User: The target is profilin, with this sequence: MSWQTYVDTNLVGTGNVSKAAIIATGNGALWAKSGDFNLSEEEAGNIAKNISNPSSFQAAGAKVEKEKYIFLRAKEDDGPVVYMKKGESGMCIVKCTQCILVGLYNPPIQPGNCNNVVEKLGEYLRNSGY
The starting nanobody, numbered sequentially along its chain, is: QVQLVETGGGLVQAGGSLRLSCAASGRGAGRLVMAWFRQAPGTEREFVALIDVMRATEYADSVKGRFVISRDNDKNMAYLQMNSLKSEDTAIYYCGATRKVLISNPDDESKYTYWGQGTQVTVSS

Co-folded model of the target and the binder:
Amino acid sequence: MSWQTYVDTNLVGTGNVSKAAIIATGNGALWAKSGDFNLSEEEAGNIAKNISNPSSFQAAGAKVEKEKYIFLRAKEDDGPVVYMKKGESGMCIVKCTQCILVGLYNPPIQPGNCNNVVEKLGEYLRNSGY
Amino acid sequence: QVQLVETGGGLVQAGGSLRLSCAASGRGAGRLVMAWFRQAPGTEREFVALIDVMRATEYADSVKGRFVISRDNDKNMAYLQMNSLKSEDTAIYYCGATRKVLISNPDDESKYTYWGQGTQVTVSS
């Protein structure tokens, strides 16, 4: 099993996530991403730096593919999970123990369907020690 | 405490198909990474296929395109559909399982905590 398989099968391959990445906690080093996801090292690093304190996204948002996403809310008790928006698009960020899942959605994907997919994989990986 | 039982082995002619089943029971049986290995006489046990709890799969190169692994999470079953069988597929097929995510080395037998007794598959010409 590879990290790329989880991205391709369990995230993007569901049809409920437009683009996805798995990055390391701490420094944001790339473990895997969907092929068309232009997540820069700086963007991944900023997500990894801030995810443990989700309120930090309220003031500055986050940039992904050079686009600013605005903070919607967080579930801090679950590890945390952060939801962000850019118009009718958005993203779900799930922190696990050793990695962080980033899933983007664009129309016609419903935000809740993307969130459910990313959180389900995140729960599985976190319970497995990742 | 987890027990694995393989079924579905038998004699089949070359070019034919066979479906193996692995039933998992006991505490934690619903959260297993499940795999098939095989062993012919005088050889080492060889990785065949793996399916994890999230249904991600991996196959040995020798079976890609011919074998399909699947699972039924409600019944804690894993299945191996074997198509286009060849004489070199003759072996005892073992179900192996673990509760750990396997990121690399699925062919490493030491990664699997639980093993079944095996089922014989014989492919005749």
Where do they meet?

Reply: The site combines profilin's N-terminal residues M1, S2, W3, T5, Y6, T9 and N10 with its C-terminal K120, L121, Y124, L125, S128 and Y130. The nanobody reaches it through CDR2 and CDR3. All structures and binding effects here come from computational prediction, with none measured.

User: What does I103T/S104Y do to the nanobody?

Reply: It scores below the starting design. In CDR3, I103 rests against profilin's W3 and Y130, while S104 grazes M1. The mutant cannot be placed reliably. A smaller, polar threonine may suit those aromatic rings less well, but the bulky tyrosine could also be responsible.

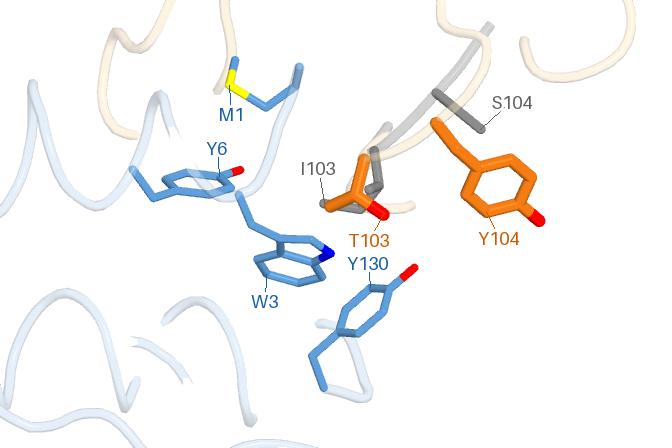
I103T/S104Y beside profilin's M1, W3, Y6 and Y130, with old side chains gray, new ones orange and target residues blue. These views use one predicted model apiece and draw its polar contacts as dashes; a bond that most other predictions lack is treated as absent in the text.

User: And V33M/I103P?

Reply: The pair is predicted to be harmful. V33 in CDR1 only brushes profilin's Y124, and the new binding mode is uncertain. Proline replaces the isoleucine against W3 and Y130 and restricts the backbone, though its effect cannot be separated from the methionine's.

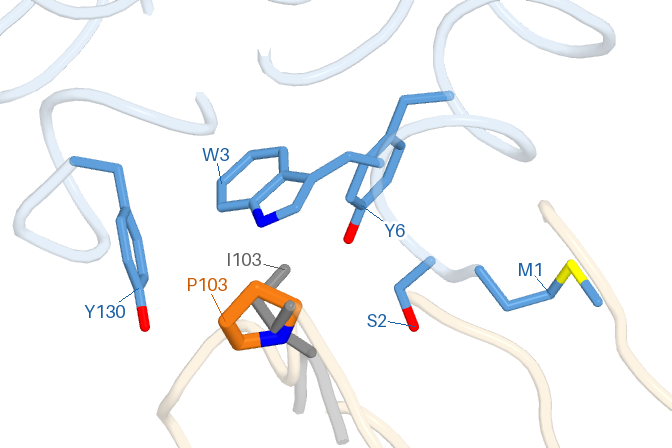
I103P near profilin's M1, S2, W3, Y6 and Y130.

User: What about E58I, in CDR2?

Reply: It is expected to reduce affinity. E58 hydrogen-bonds to the backbone of profilin's M1, which an isoleucine side chain cannot do. No dependable placement emerges, suggesting that this polar contact helps position the loop.

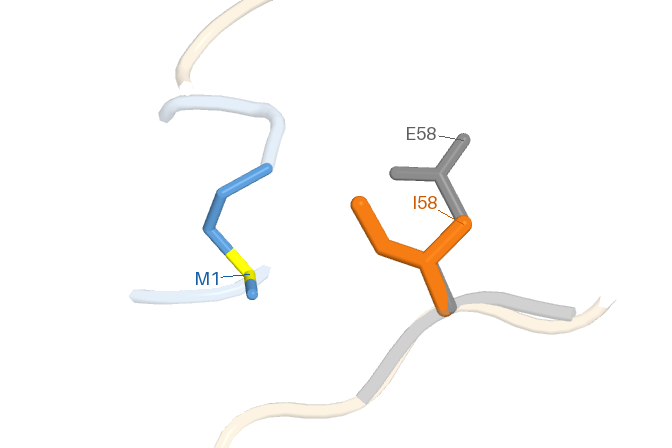
E58I next to profilin's M1.

User: How does I103L fare?

Reply: It scores below the parent, which is still the starting design. The parent's contacts with profilin's W3 and Y130 give way to an uncertain complex. Leucine matches isoleucine in size and hydrophobicity, so shape probably matters here.

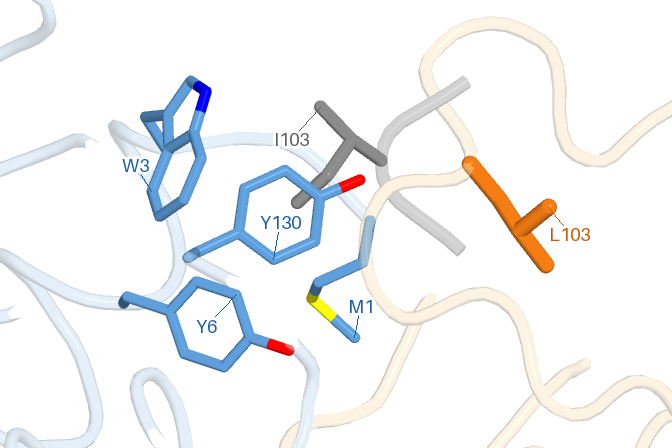
I103L with profilin's M1, W3, Y6 and Y130.

User: What happens with V53A/T98V?

Reply: This design is predicted to be helpful and becomes the parent. In CDR2, alanine keeps valine's contact with profilin's Y124, while position 98 in CDR3 has no consistent target contact before or after. The contacts don't explain the gain, and neither mutation can be credited alone.

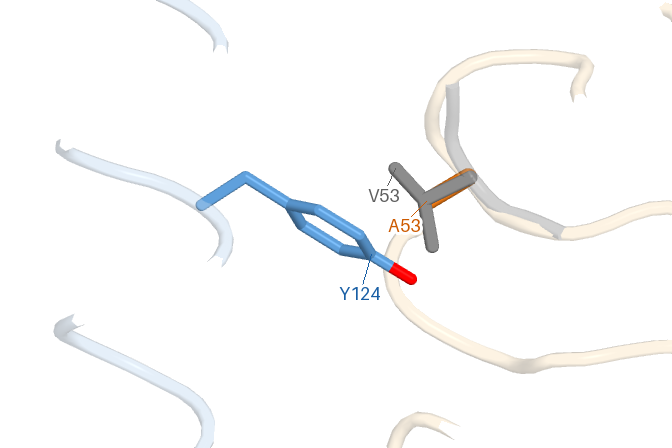
V53A beside profilin's Y124.

User: And E58Y/V101F?

Reply: It scores far below the new parent, with no trustworthy binding mode. The glutamate that bonds to profilin's M1 is gone, and V101 in CDR3, nestled among the target's Y6, Y124, S128 and Y130, becomes a large ring. Crowding there, the loss of the glutamate, or both could account for it.

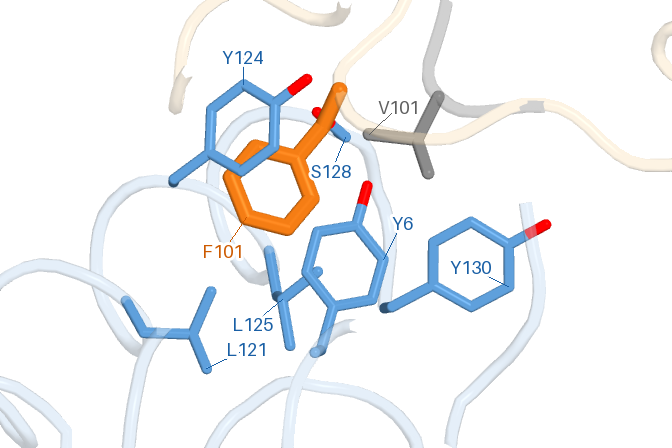
V101F laid onto the parent's pose, among profilin's Y6, L121, Y124, L125, S128 and Y130.

User: What does R31I do, in CDR1?

Reply: It is expected to reduce affinity. R31 skims profilin's Y124 and N127, whereas isoleucine makes no lasting contact. The nanobody's D52 also loses touch with Y124, so the cost may be partly indirect.

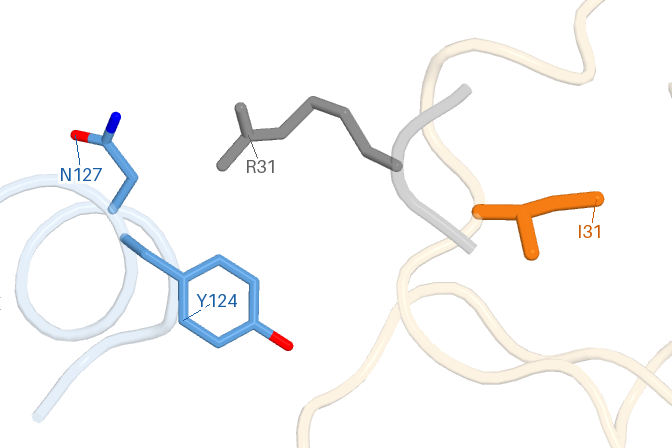
R31I near profilin's Y124 and N127.

User: And R31T?

Reply: That is predicted to be harmful. Threonine also lacks a consistent target contact, and CDR3 rearranges. V101 gains a backbone hydrogen bond to profilin's Y6, L102 trades its backbone bond with M1 for packing against M1 and S2, and I103 leaves W3 and Y130. Both replacements suggest that arginine supports contacts beyond its own.

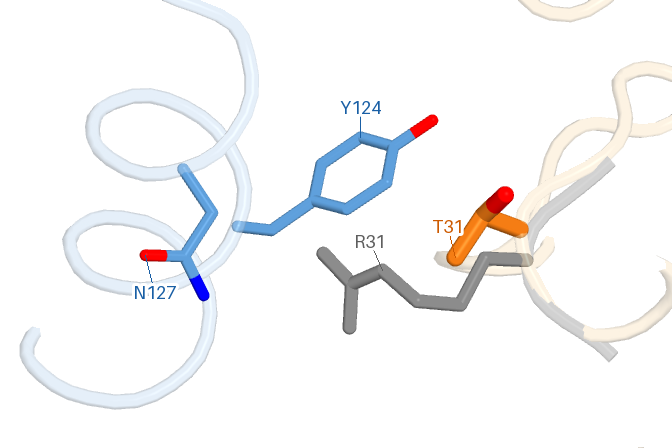
R31T with profilin's Y124 and N127.

User: How about T57A/V101I?

Reply: It scores above the parent and takes its place. Position 57 in CDR2 lightly touches profilin's M1 and T5 either way. I101 keeps the contacts with Y124, S128 and Y130 but drops Y6. An extra carbon may fit that largely aromatic patch more snugly, though the two mutations are not tested separately.

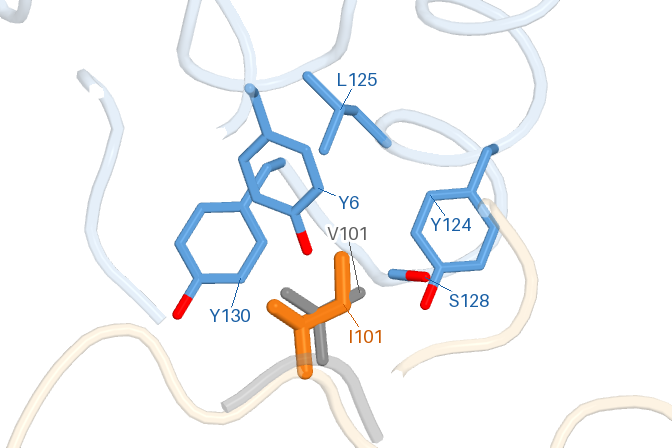
V101I among profilin's Y6, Y124, L125, S128 and Y130.

User: What comes of M54I/A57I?

Reply: These CDR2 mutations are expected to reduce affinity greatly. M54 lies against profilin's K120, L121 and Y124. Isoleucine keeps Y124 and the backbone hydrogen bond to N10, but exchanges K120 and L121 for packing against Y6 and N10, perhaps because it lacks methionine's reach. Position 57 still only grazes M1 and T5, while the nanobody's E58 loses a hydrogen bond to T5, so either mutation could contribute.

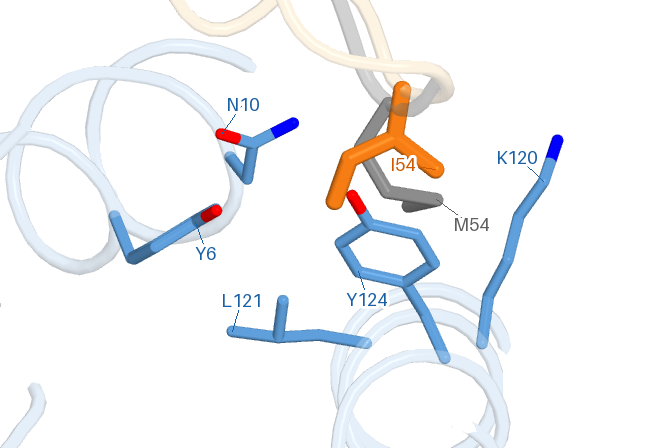
M54I with profilin's Y6, N10, K120, L121 and Y124.

User: And V33I/I103L?

Reply: The combination is predicted to be very harmful. V33's slight contact with profilin's Y124 and I103's fit against W3 and Y130 give way to an unreliable placement. I103L is already unfavorable alone in an earlier parent, so V33I's share is unclear.

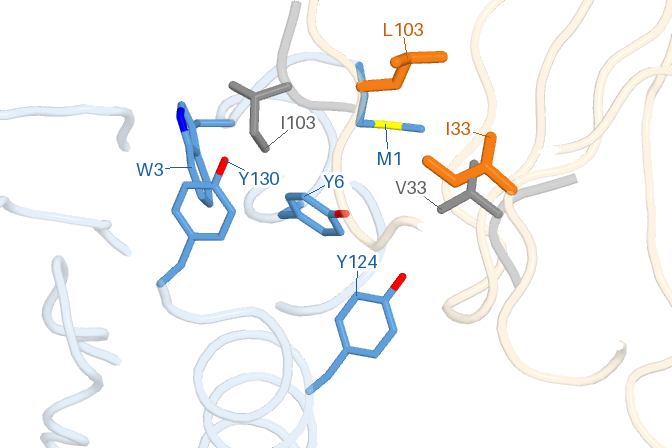
V33I/I103L near profilin's M1, W3, Y6, Y124 and Y130.

User: What about R31F/L102R?

Reply: It scores far below the parent, and its binding mode is unresolved. R31 has no consistent target contact in this parent, while L102 in CDR3 forms a backbone-to-backbone hydrogen bond with profilin's M1. A charge may sit poorly near the target's W3 and Y130, but the other replacements of R31 are also costly.

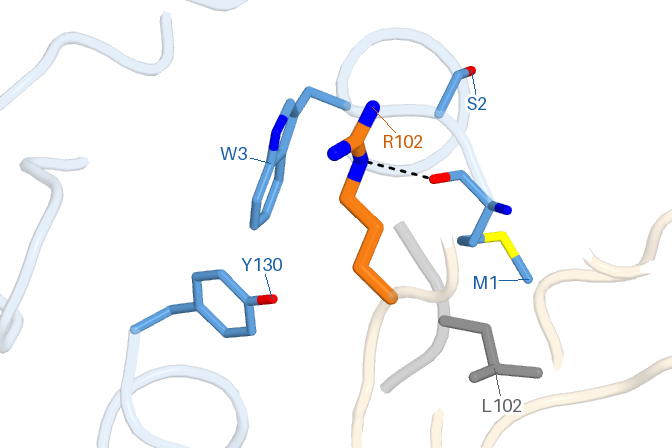
L102R beside profilin's M1, S2, W3 and Y130.

User: How does I103S do?

Reply: It is expected to reduce affinity. Serine still touches profilin's W3 but loses Y130, consistent with this arrangement of the loop needing isoleucine's size and shape to span both rings.

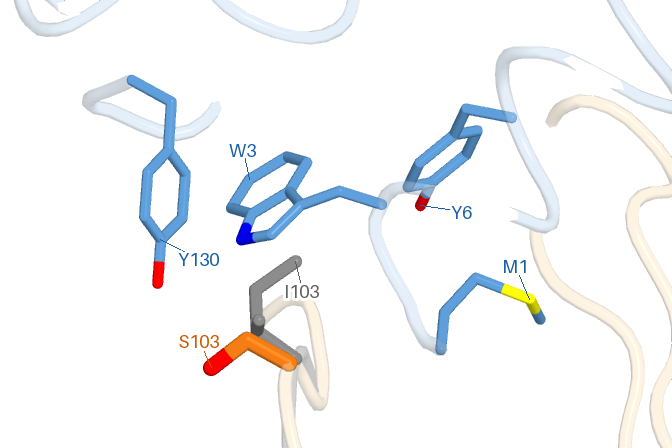
I103S with profilin's M1, W3, Y6 and Y130.

User: And L102F/I103V?

Reply: This design is predicted to be strongly harmful. It enlarges the residue whose backbone bonds to profilin's M1 and shortens the one against W3 and Y130. With no reliable structure for the complex, the cause stays open.

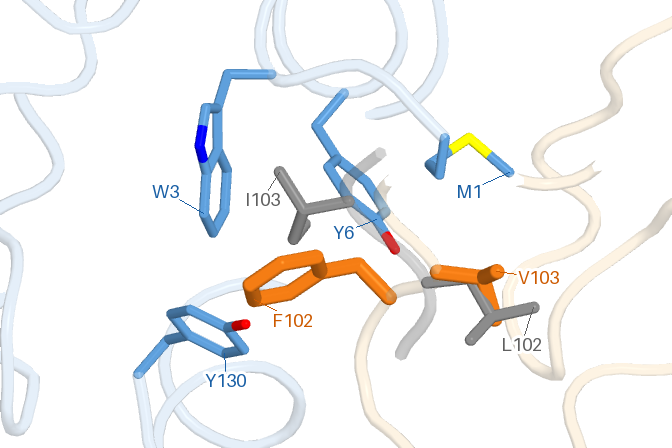
L102F/I103V laid onto the parent's pose, near profilin's M1, W3, Y6 and Y130.

User: What does L102I do?

Reply: It is expected to enhance affinity greatly, and it becomes the parent. L102 holds profilin's M1 through the backbone, whereas I102 settles against W3, Y6 and Y130. I103 gives up W3 and Y130, and both it and I101 now form backbone-to-backbone hydrogen bonds with M1. The nanobody's D52 also gains a hydrogen bond to the target's Y124. Isoleucine branches close to the backbone and favors extended conformations, which may let the loop pair with M1 while turning this side chain into the aromatic cluster.

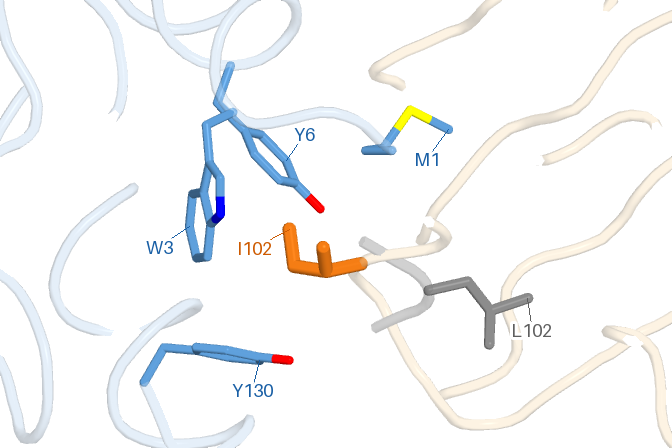
L102I among profilin's M1, W3, Y6 and Y130.

User: What happens with D52Y/I102T?

Reply: It scores far below the new parent, with no credible placement. D52 in CDR2 touches profilin's M1 and hydrogen-bonds to Y6 and Y124, an arrangement that a bulky tyrosine is unlikely to reproduce. Threonine keeps I102's branching but offers less hydrophobic surface to W3, Y6 and Y130. Either change could explain the drop.

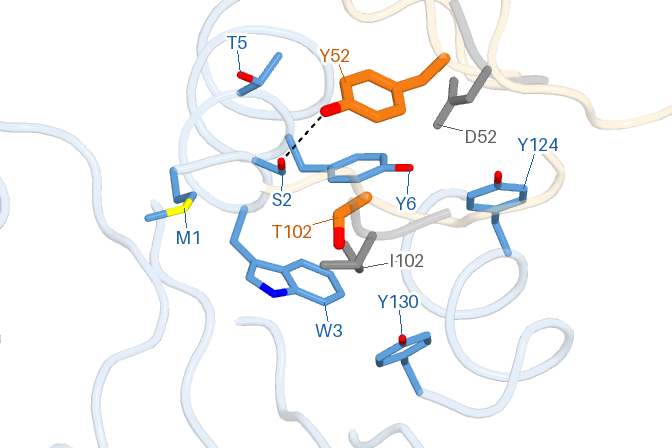
D52Y/I102T with profilin's M1, S2, W3, T5, Y6, Y124 and Y130.

User: And L50D, in CDR2?

Reply: A large reduction in affinity is expected. Both leucine and aspartate touch profilin's M1, so the contact persists while its chemistry changes. A carboxylate is probably a poor partner for the nonpolar methionine side chain.

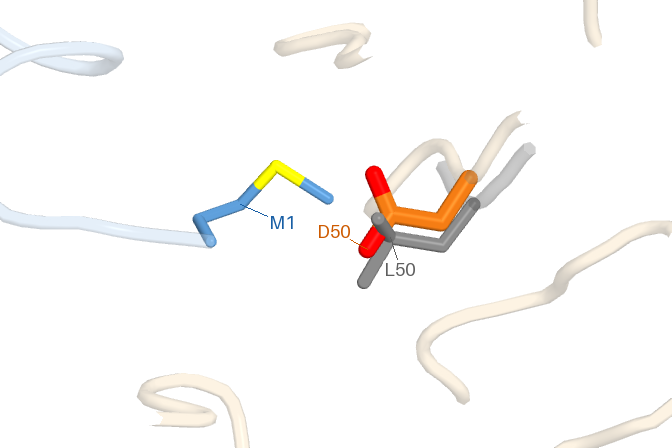
L50D next to profilin's M1.

User: Which design is best overall?

Reply: The one carrying V53A/T57A/T98V/V101I/L102I, which scores far above the start and has a confidently predicted interface.
Its sequence is: QVQLVETGGGLVQAGGSLRLSCAASGRGAGRLVMAWFRQAPGTEREFVALIDAMRAAEYADSVKGRFVISRDNDKNMAYLQMNSLKSEDTAIYYCGAVRKIIISNPDDESKYTYWGQGTQVTVSS

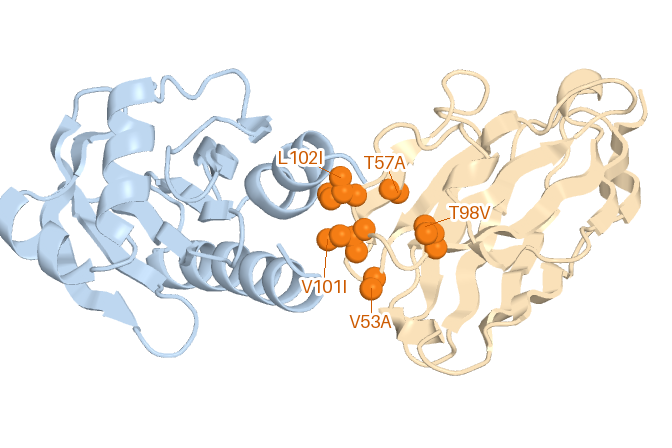
The final complex, with profilin pale blue, the nanobody pale orange and the side chains that differ from the start as orange spheres.

User: What does this target want from a binder?

Reply: The predictions favor isoleucines at nanobody positions 101 to 103. I101 meets profilin's Y124, S128 and Y130, I102 sits against W3, Y6 and Y130, and the backbones of I101 and I103 bond to M1. The clearest single gain comes from isoleucine at 102.

In CDR2, they favor a hydrophobic L50 against the target's M1 and a long, flexible M54 reaching K120, L121 and Y124. Acidic side chains supply hydrogen bonds, D52 to Y6 and Y124, and E58 to S2 and T5. Alanine suits 53 and 57 in the combinations tested, and A56 touches M1 and Y6.

They disfavor an acid at 50, a nonpolar residue at 58 and replacing R31, despite its faint contacts. Every replacement of I103 also fares worse, though all precede L102I. Designs with aromatic rings at 52, 101 or 102, or with arginine or threonine at 102, score poorly, but each carries a second mutation, so those warnings are less certain.